Mutations in a minibinder against an Agrobacterium DNA helicase

Target, a DNA helicase from Agrobacterium (possibly one domain of it): MKLSTPIFQLKRRAKLMVRNNAIPLHEALDQIAREEGFARWSLLSAHIAAGSLSEDLFSRIVDGDMLLLAGRPGQGKTALGFDLLRAAADDGRQSVLFTLEMTEKQARKRIEKHAAGQRETEIMTSDEICADYIIRHLSPATPGTFAVIDYLQILDQQRHKPDLSQQVTALGEFAQKTGVIFAFISQVDRSFDPEVKRLPDMRDIRLPNLLDLGLFTKACFLNNGETQLHNVN

Starting binder: DEVARRFLATVEEGTAEARASVERGENVEAAQEYIEALERLRARFQRTKNPSLRRILLDLAEDDLEGLRVQIQ

Predicted structure:
């Protein structure tokens, strides 16, 4: 969703509302957010941070990257994933979404909301999604193909499949060989306390004990409209 | 079974909160998307007896409830 004006103008308007109407700043900001289509200012702020981050992150990705996008629910990690899919499509790349939760209709609505993309994003919703499934689907992919996995733990759903660490390793090896780029959406553990720490870090990722986070090449952490990008390798 | 009870409670709580938001005309598109997502999770939960997948579906439902609350607050 695109703002009616730059965010600094919205903030300026909120400050004028405070002075003119004698209301708290958070109330003024929330009013403006509702006019822009967001339930409150924190959601608008997270959306803008994700959009700016997607432009910066897309400028930094290289073929074969294994990108981790992590945050608590509602913090913009999914929006970032969709922003990256749109950027990839606008750049003329193949783009693919693997998702457990969304229907194809829901995902297309989110992707098409902001752009008349040149190339349509493929959306895969199969219960059979695992590393092997993904690799088979992407075997004809060209270098620079951009794939989003929503979300990382989807790979750990079947007992007869290799464990998560083996699957991420296989995807990393495939990415290096083919030039495919993977972005994995991941949950930050419920134990993350924003009153203690402003942003999550690698220790806060909801993971089984066996996953080596060094398998990812870049990681992006989101909380309350703040972001941090790491080169992991 | 505990996972099944928590899952059902989470989905019922989420759909009730989302439907209430729709009835008030607040955040209707987002609330409707959460209703659809939770109903898909329920359907998948009912079709599987795989304990690992059931735990994943519970985690997703709990995340959806939290995300819904963030969206409608």

Every structure and effect here comes from computer prediction, and none has been confirmed by experiment.

1. Can mutating leucine 60 to methionine and glutamine 71 to alanine, both in the binder's third helix, be regarded as beneficial? The starting design has no reliable placement on the target, so its contacts are unknown. No, the pair is predicted to be detrimental. The variant cannot be placed either, leaving the decline unexplained.

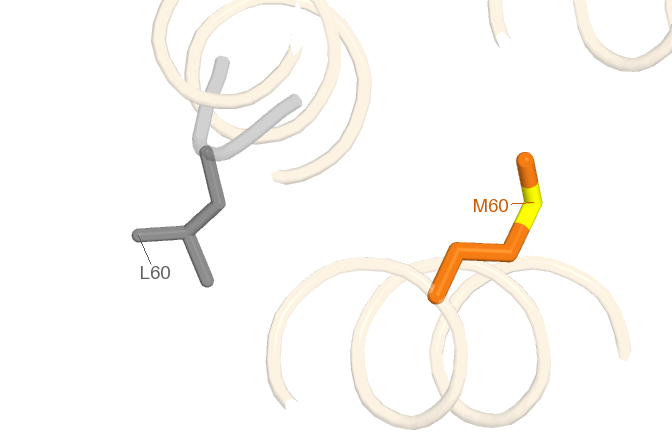
Leucine 60 to methionine, with the old binder laid onto the new pose, the old side chain gray and the new orange; target residues, blue in close-ups, are too distant to draw. Only one of the repeated predictions is pictured each time, with dashes for its possible hydrogen bonds; the text follows the consensus of the predictions, so the two can differ.

2. How does binding compare with the start after changing valine 70 to glutamine, late in the same helix? The variant is modelled to bind more weakly. There is still no dependable pose to show why, and the start remains the current lead.

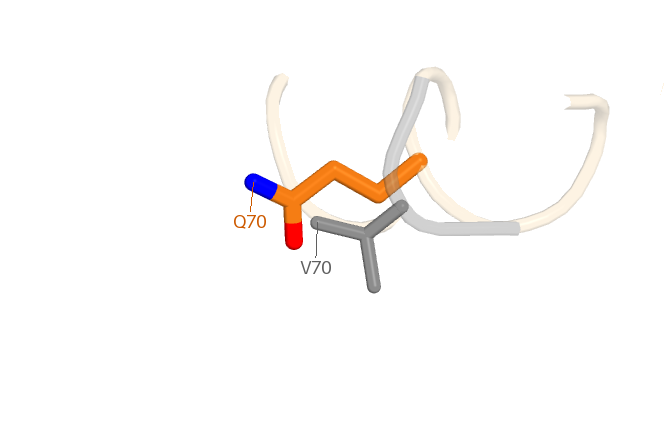
Valine 70 to glutamine, with the old binder laid onto the new pose and no target residue near enough to draw.

3. What would you anticipate from alanine 37 to lysine in the second helix, together with valine 70 to leucine? A predicted improvement, and both mutations carry forward. The binder now takes a definite position, with its Leu70 backbone hydrogen bonded to target Arg40 and its Lys37 near the like charge of target Arg110. Leucine favors helices more than valine does and may steady that backbone, but neither mutation can be credited alone.

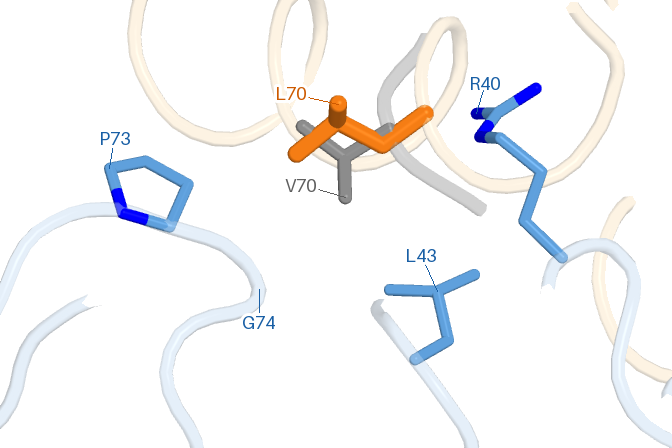
Valine 70 to leucine, with target Arg40, Leu43, Pro73 and Gly74.

4. Is it beneficial to change glutamate 62 to isoleucine and glutamate 66 to aspartate? Both third-helix glutamates form salt bridges with target Arg190, and Glu66 also pairs with target Arg72 and rests against Pro73. No, the computed effect is detrimental, and the pose becomes uncertain. Removing one acid and shortening the other probably weakens the hold on these arginines.

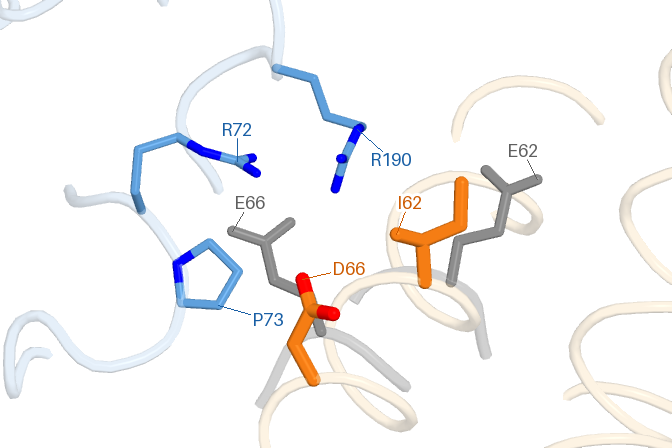
Glutamate 62 to isoleucine and glutamate 66 to aspartate, with target Arg72, Pro73 and Arg190.

5. How does leucine 53 to histidine compare with the current lead, where this third-helix leucine lies against target Gln157? It is predicted to bind more weakly. Histidine only grazes target Asp156, Gln158 and Arg159. Binder Arg44 loses its hydrogen bond to the target's Thr125 backbone, and binder Lys37 is no longer near target Arg110. The polar ring may fit less snugly and shift the binder.

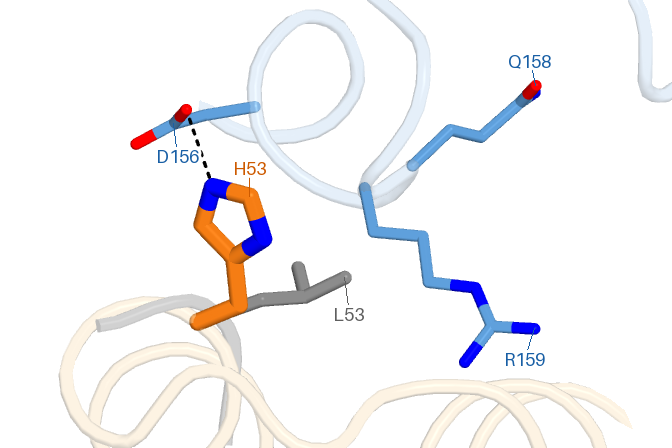
Leucine 53 to histidine, with the old binder laid onto the new pose, beside target Asp156, Gln158 and Arg159.

6. What would you expect from aspartate 64 to asparagine, at a third-helix position close to the target's acidic Glu101? An improvement in modelled binding, making this the current lead. Asn64 hydrogen bonds to Glu101, so the neutral amide likely turns repulsion into attraction. Binder Arg40 also gains a hydrogen bond to target Thr125, and binder Ile56 settles against target Ile154.

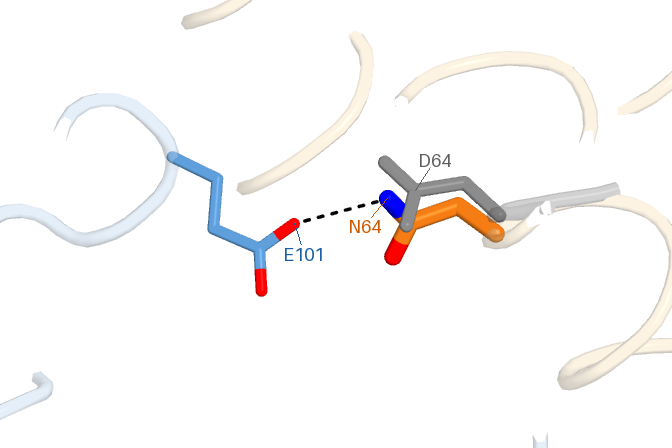
Aspartate 64 to asparagine, with target Glu101.

7. Does the binder benefit from arginine 40 to asparagine in its second helix? The arginine hydrogen bonds to target Thr125 and the backbone of Leu100 and Met102, while lying along Glu101, Met102 and Thr103. Yes, the predicted benefit is large, and the mutation is kept. Asn40 bonds to the backbone of target Leu100 and Glu101 and contacts Thr103, while binder Leu53 gains contact with target Asp127. A short polar side chain may let the helix sit better against this loop.

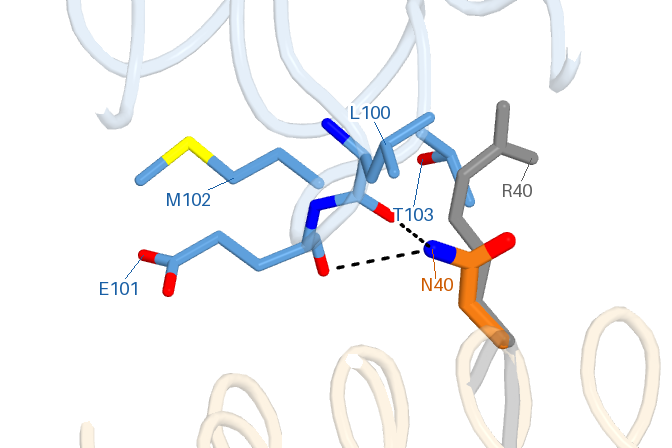
Arginine 40 to asparagine, with the old binder laid onto the new pose, beside target Leu100 through Thr103.

8. How does binding compare after glutamate 62 to aspartate, which shortens a salt bridge partner of target Arg190? The variant is computed to bind much like the current lead and is not adopted. Asp62 only brushes Arg190, suggesting that this particular bridge is dispensable.

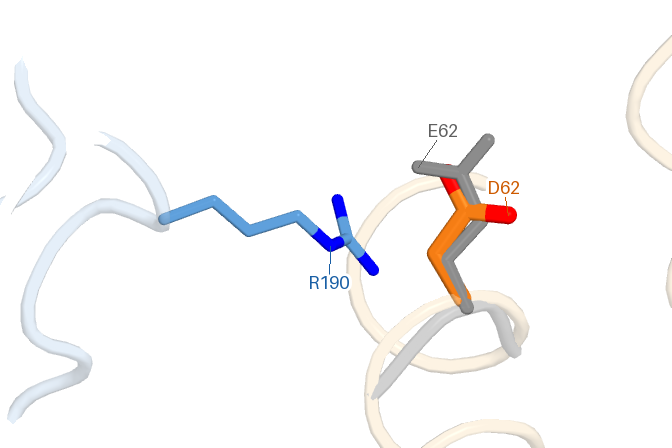
Glutamate 62 to aspartate, with target Arg190.

9. If you tried lysine 37 to isoleucine, removing the positive charge near target Arg110, what would you anticipate? A steep predicted decline, with no trustworthy pose. The contacts do not explain this, since relieving charge repulsion would ordinarily help.

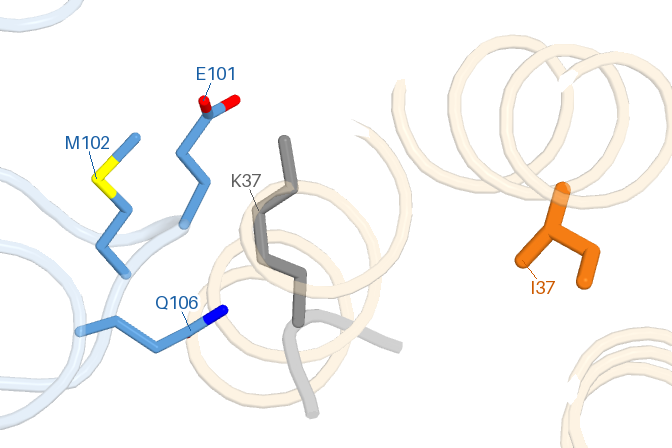
Lysine 37 to isoleucine, with the variant laid onto the earlier pose, beside target Glu101, Met102 and Gln106.

10. Can arginine 47 to proline with lysine 49 to methionine be counted as beneficial? Arg47, in the second helix, forms a salt bridge with target Asp127, while Lys49, in a binder loop, has no lasting target contact. No, the pair is predicted to be severely detrimental. Pro47 makes no stable contact, and Met49 scarcely reaches Asp127. The lost bridge and proline's tendency to break helices are plausible causes.

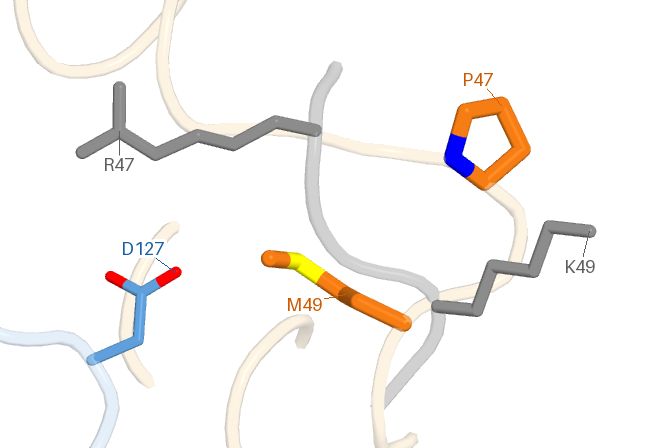
Arginine 47 to proline and lysine 49 to methionine, with the old binder laid onto the new pose, beside target Asp127.

11. How does lysine 49 to arginine, at that unengaged loop position, compare with the current lead? Modelled binding is about the same, so lysine stays. Arginine preserves the charge and likewise finds no steady partner, which probably explains the result.

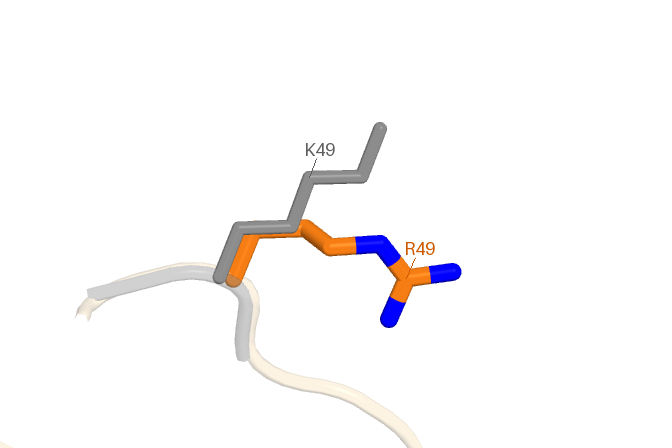
Lysine 49 to arginine, with no target residue near enough to draw.

12. What would follow from glutamine 73 to serine, where the binder's last residue lightly touches target Ala39 and Arg40? Essentially no change in predicted binding, and the current lead stands. Serine just skims target Arg40, so this tail seems to contribute little.

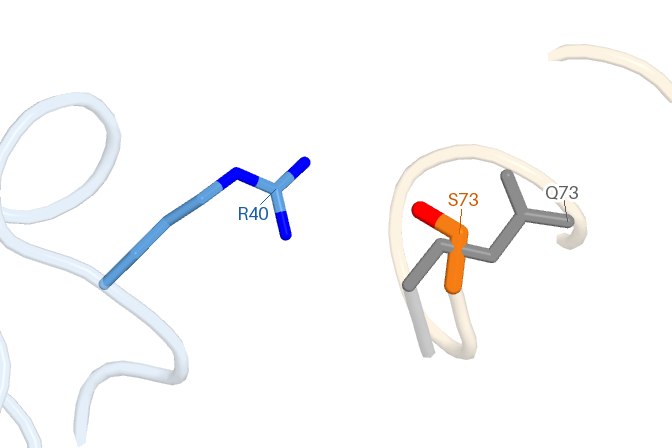
Glutamine 73 to serine, with target Arg40.

13. Does leucine 41 to asparagine with aspartate 63 to tryptophan help the binder engage? Leu41, in the second helix, leans on target Glu101. Asp63, in the third, forms salt bridges with target Arg190 and Arg206, hydrogen bonds to Gln187 and touches Pro73. No, computed binding is far worse. Asn41 hardly meets target Leu100 and Glu101, Trp63 lies against target Tyr151 and Gln187 without the bridges, and binder Asn40 loses contact with target Thr103. A bulky neutral ring probably suits this basic patch poorly, though either mutation could be responsible.

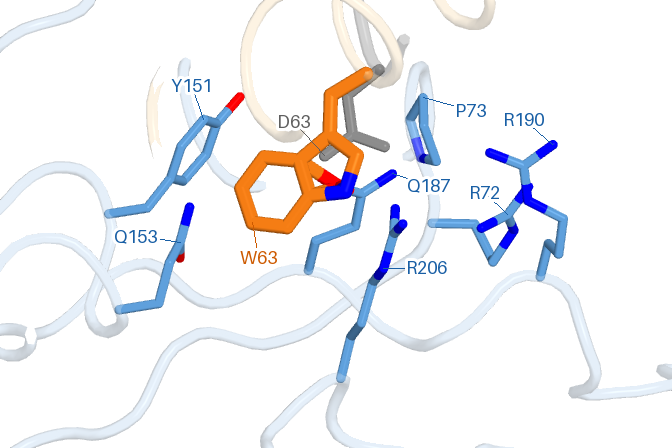
Aspartate 63 to tryptophan, with target residues including Tyr151, Gln187, Arg190 and Arg206.

14. How does the binder fare with asparagine 40 to phenylalanine and serine 52 to threonine? Asn40 bonds to the target backbone at Leu100 and Glu101, while Ser52, in the third helix, touches target Gln157 and bonds to the Gln158 backbone. The variant is expected to bind more weakly than the current lead. Phe40 spreads over target Leu100 through Thr103 and Thr52 still touches Gln157, but those hydrogen bonds vanish, as does one from binder Arg44 to the target's Leu100 backbone. Extra packing apparently cannot replace them.

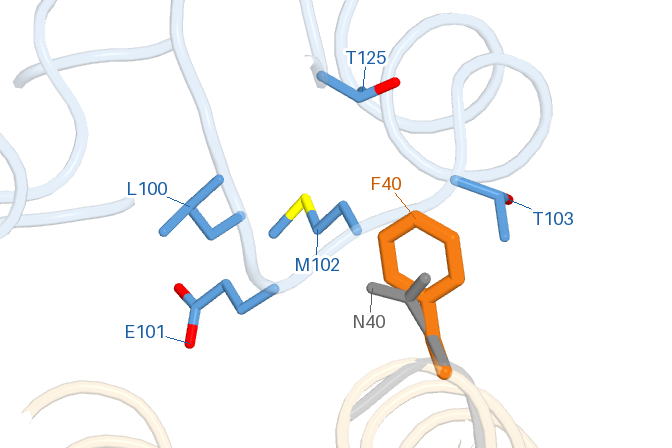
Asparagine 40 to phenylalanine, with target Leu100 through Thr103 and Thr125.

15. What would you anticipate from lysine 49 to methionine alone, given that the lysine has no regular target partner? Essentially no predicted change, and it is not retained. Methionine also makes no persistent contact, which points to the proline as the likely cause of the loss in step 10.

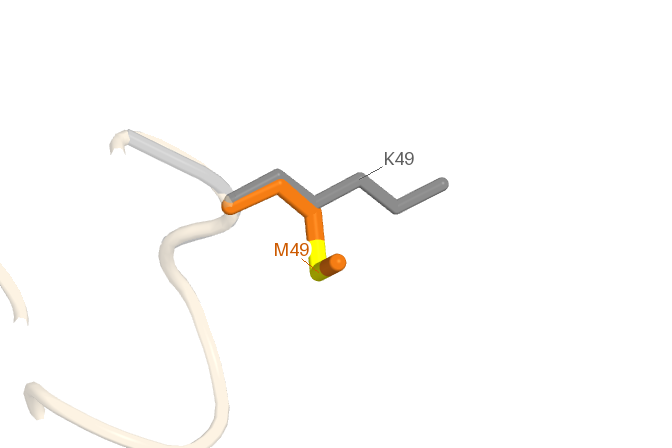
Lysine 49 to methionine, with no target residue near enough to draw.

16. Can asparagine 40 to glutamine, lengthening the amide that bonds to the target's Leu100 and Glu101 backbone, be regarded as beneficial? No, it is modelled as detrimental. Gln40 rests against target Glu101 and Met102 but makes neither bond, probably because the extra carbon carries the amide out of position.

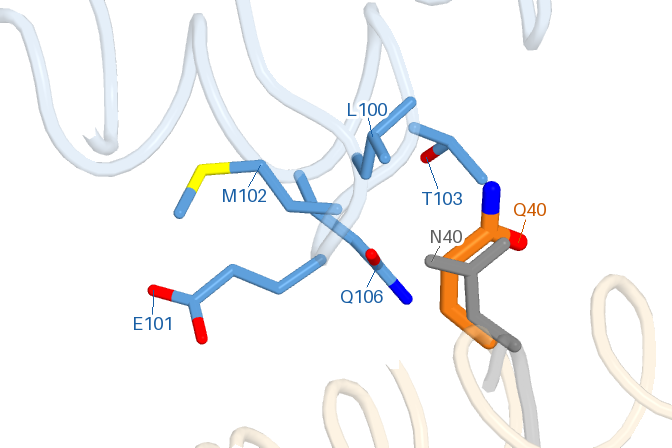
Asparagine 40 to glutamine, with target Leu100 through Thr103 and Gln106.

The best design overall comes from step 7 and is predicted to bind far better than the start, with a confidently modelled interface. It carries alanine 37 to lysine, arginine 40 to asparagine, aspartate 64 to asparagine and valine 70 to leucine.

Final binder: DEVARRFLATVEEGTAEARASVERGENVEAAQEYIEKLENLRARFQRTKNPSLRRILLDLAEDNLEGLRLQIQ

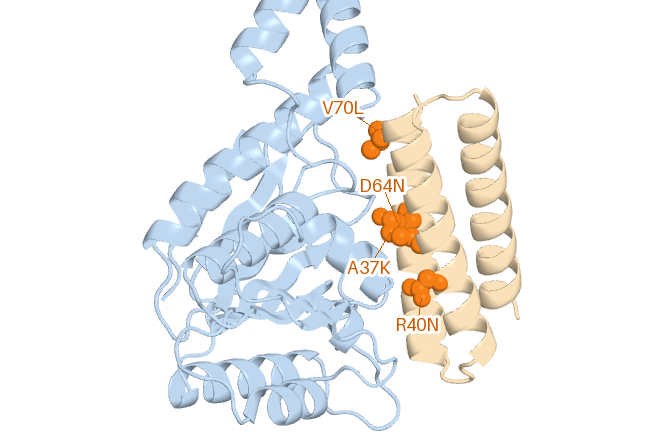
The whole final complex, with the target pale blue, the binder pale orange and side chains that differ from the start as orange spheres.

What does this target want from a binder? On the second helix, the predictions favor a short amide at 40 to bond with the target's Leu100 and Glu101 backbone, leucine at 41 against Glu101, and arginines at 44 and 47 to pair with target Asp127. They also prefer lysine to isoleucine at 37, for unclear reasons.

On the third helix, they favor acids at 63 and 66 facing target Arg190, Arg206 and Arg72. Binder Ser52, Leu53 and Ile56 supply a small hydroxyl and nonpolar packing around target Gln157, and leucine is the preferred residue tried at 70. Neutral asparagine ranks above aspartate at 64, although its bond to target Glu101 is not among the final contacts.

Binder positions 49 and 73 tolerate the single changes tried, and 62 accepts a shorter acid. The predictions argue against larger side chains at 40, histidine at 53, proline at 47, and combinations that strip away the acids facing the target's arginines.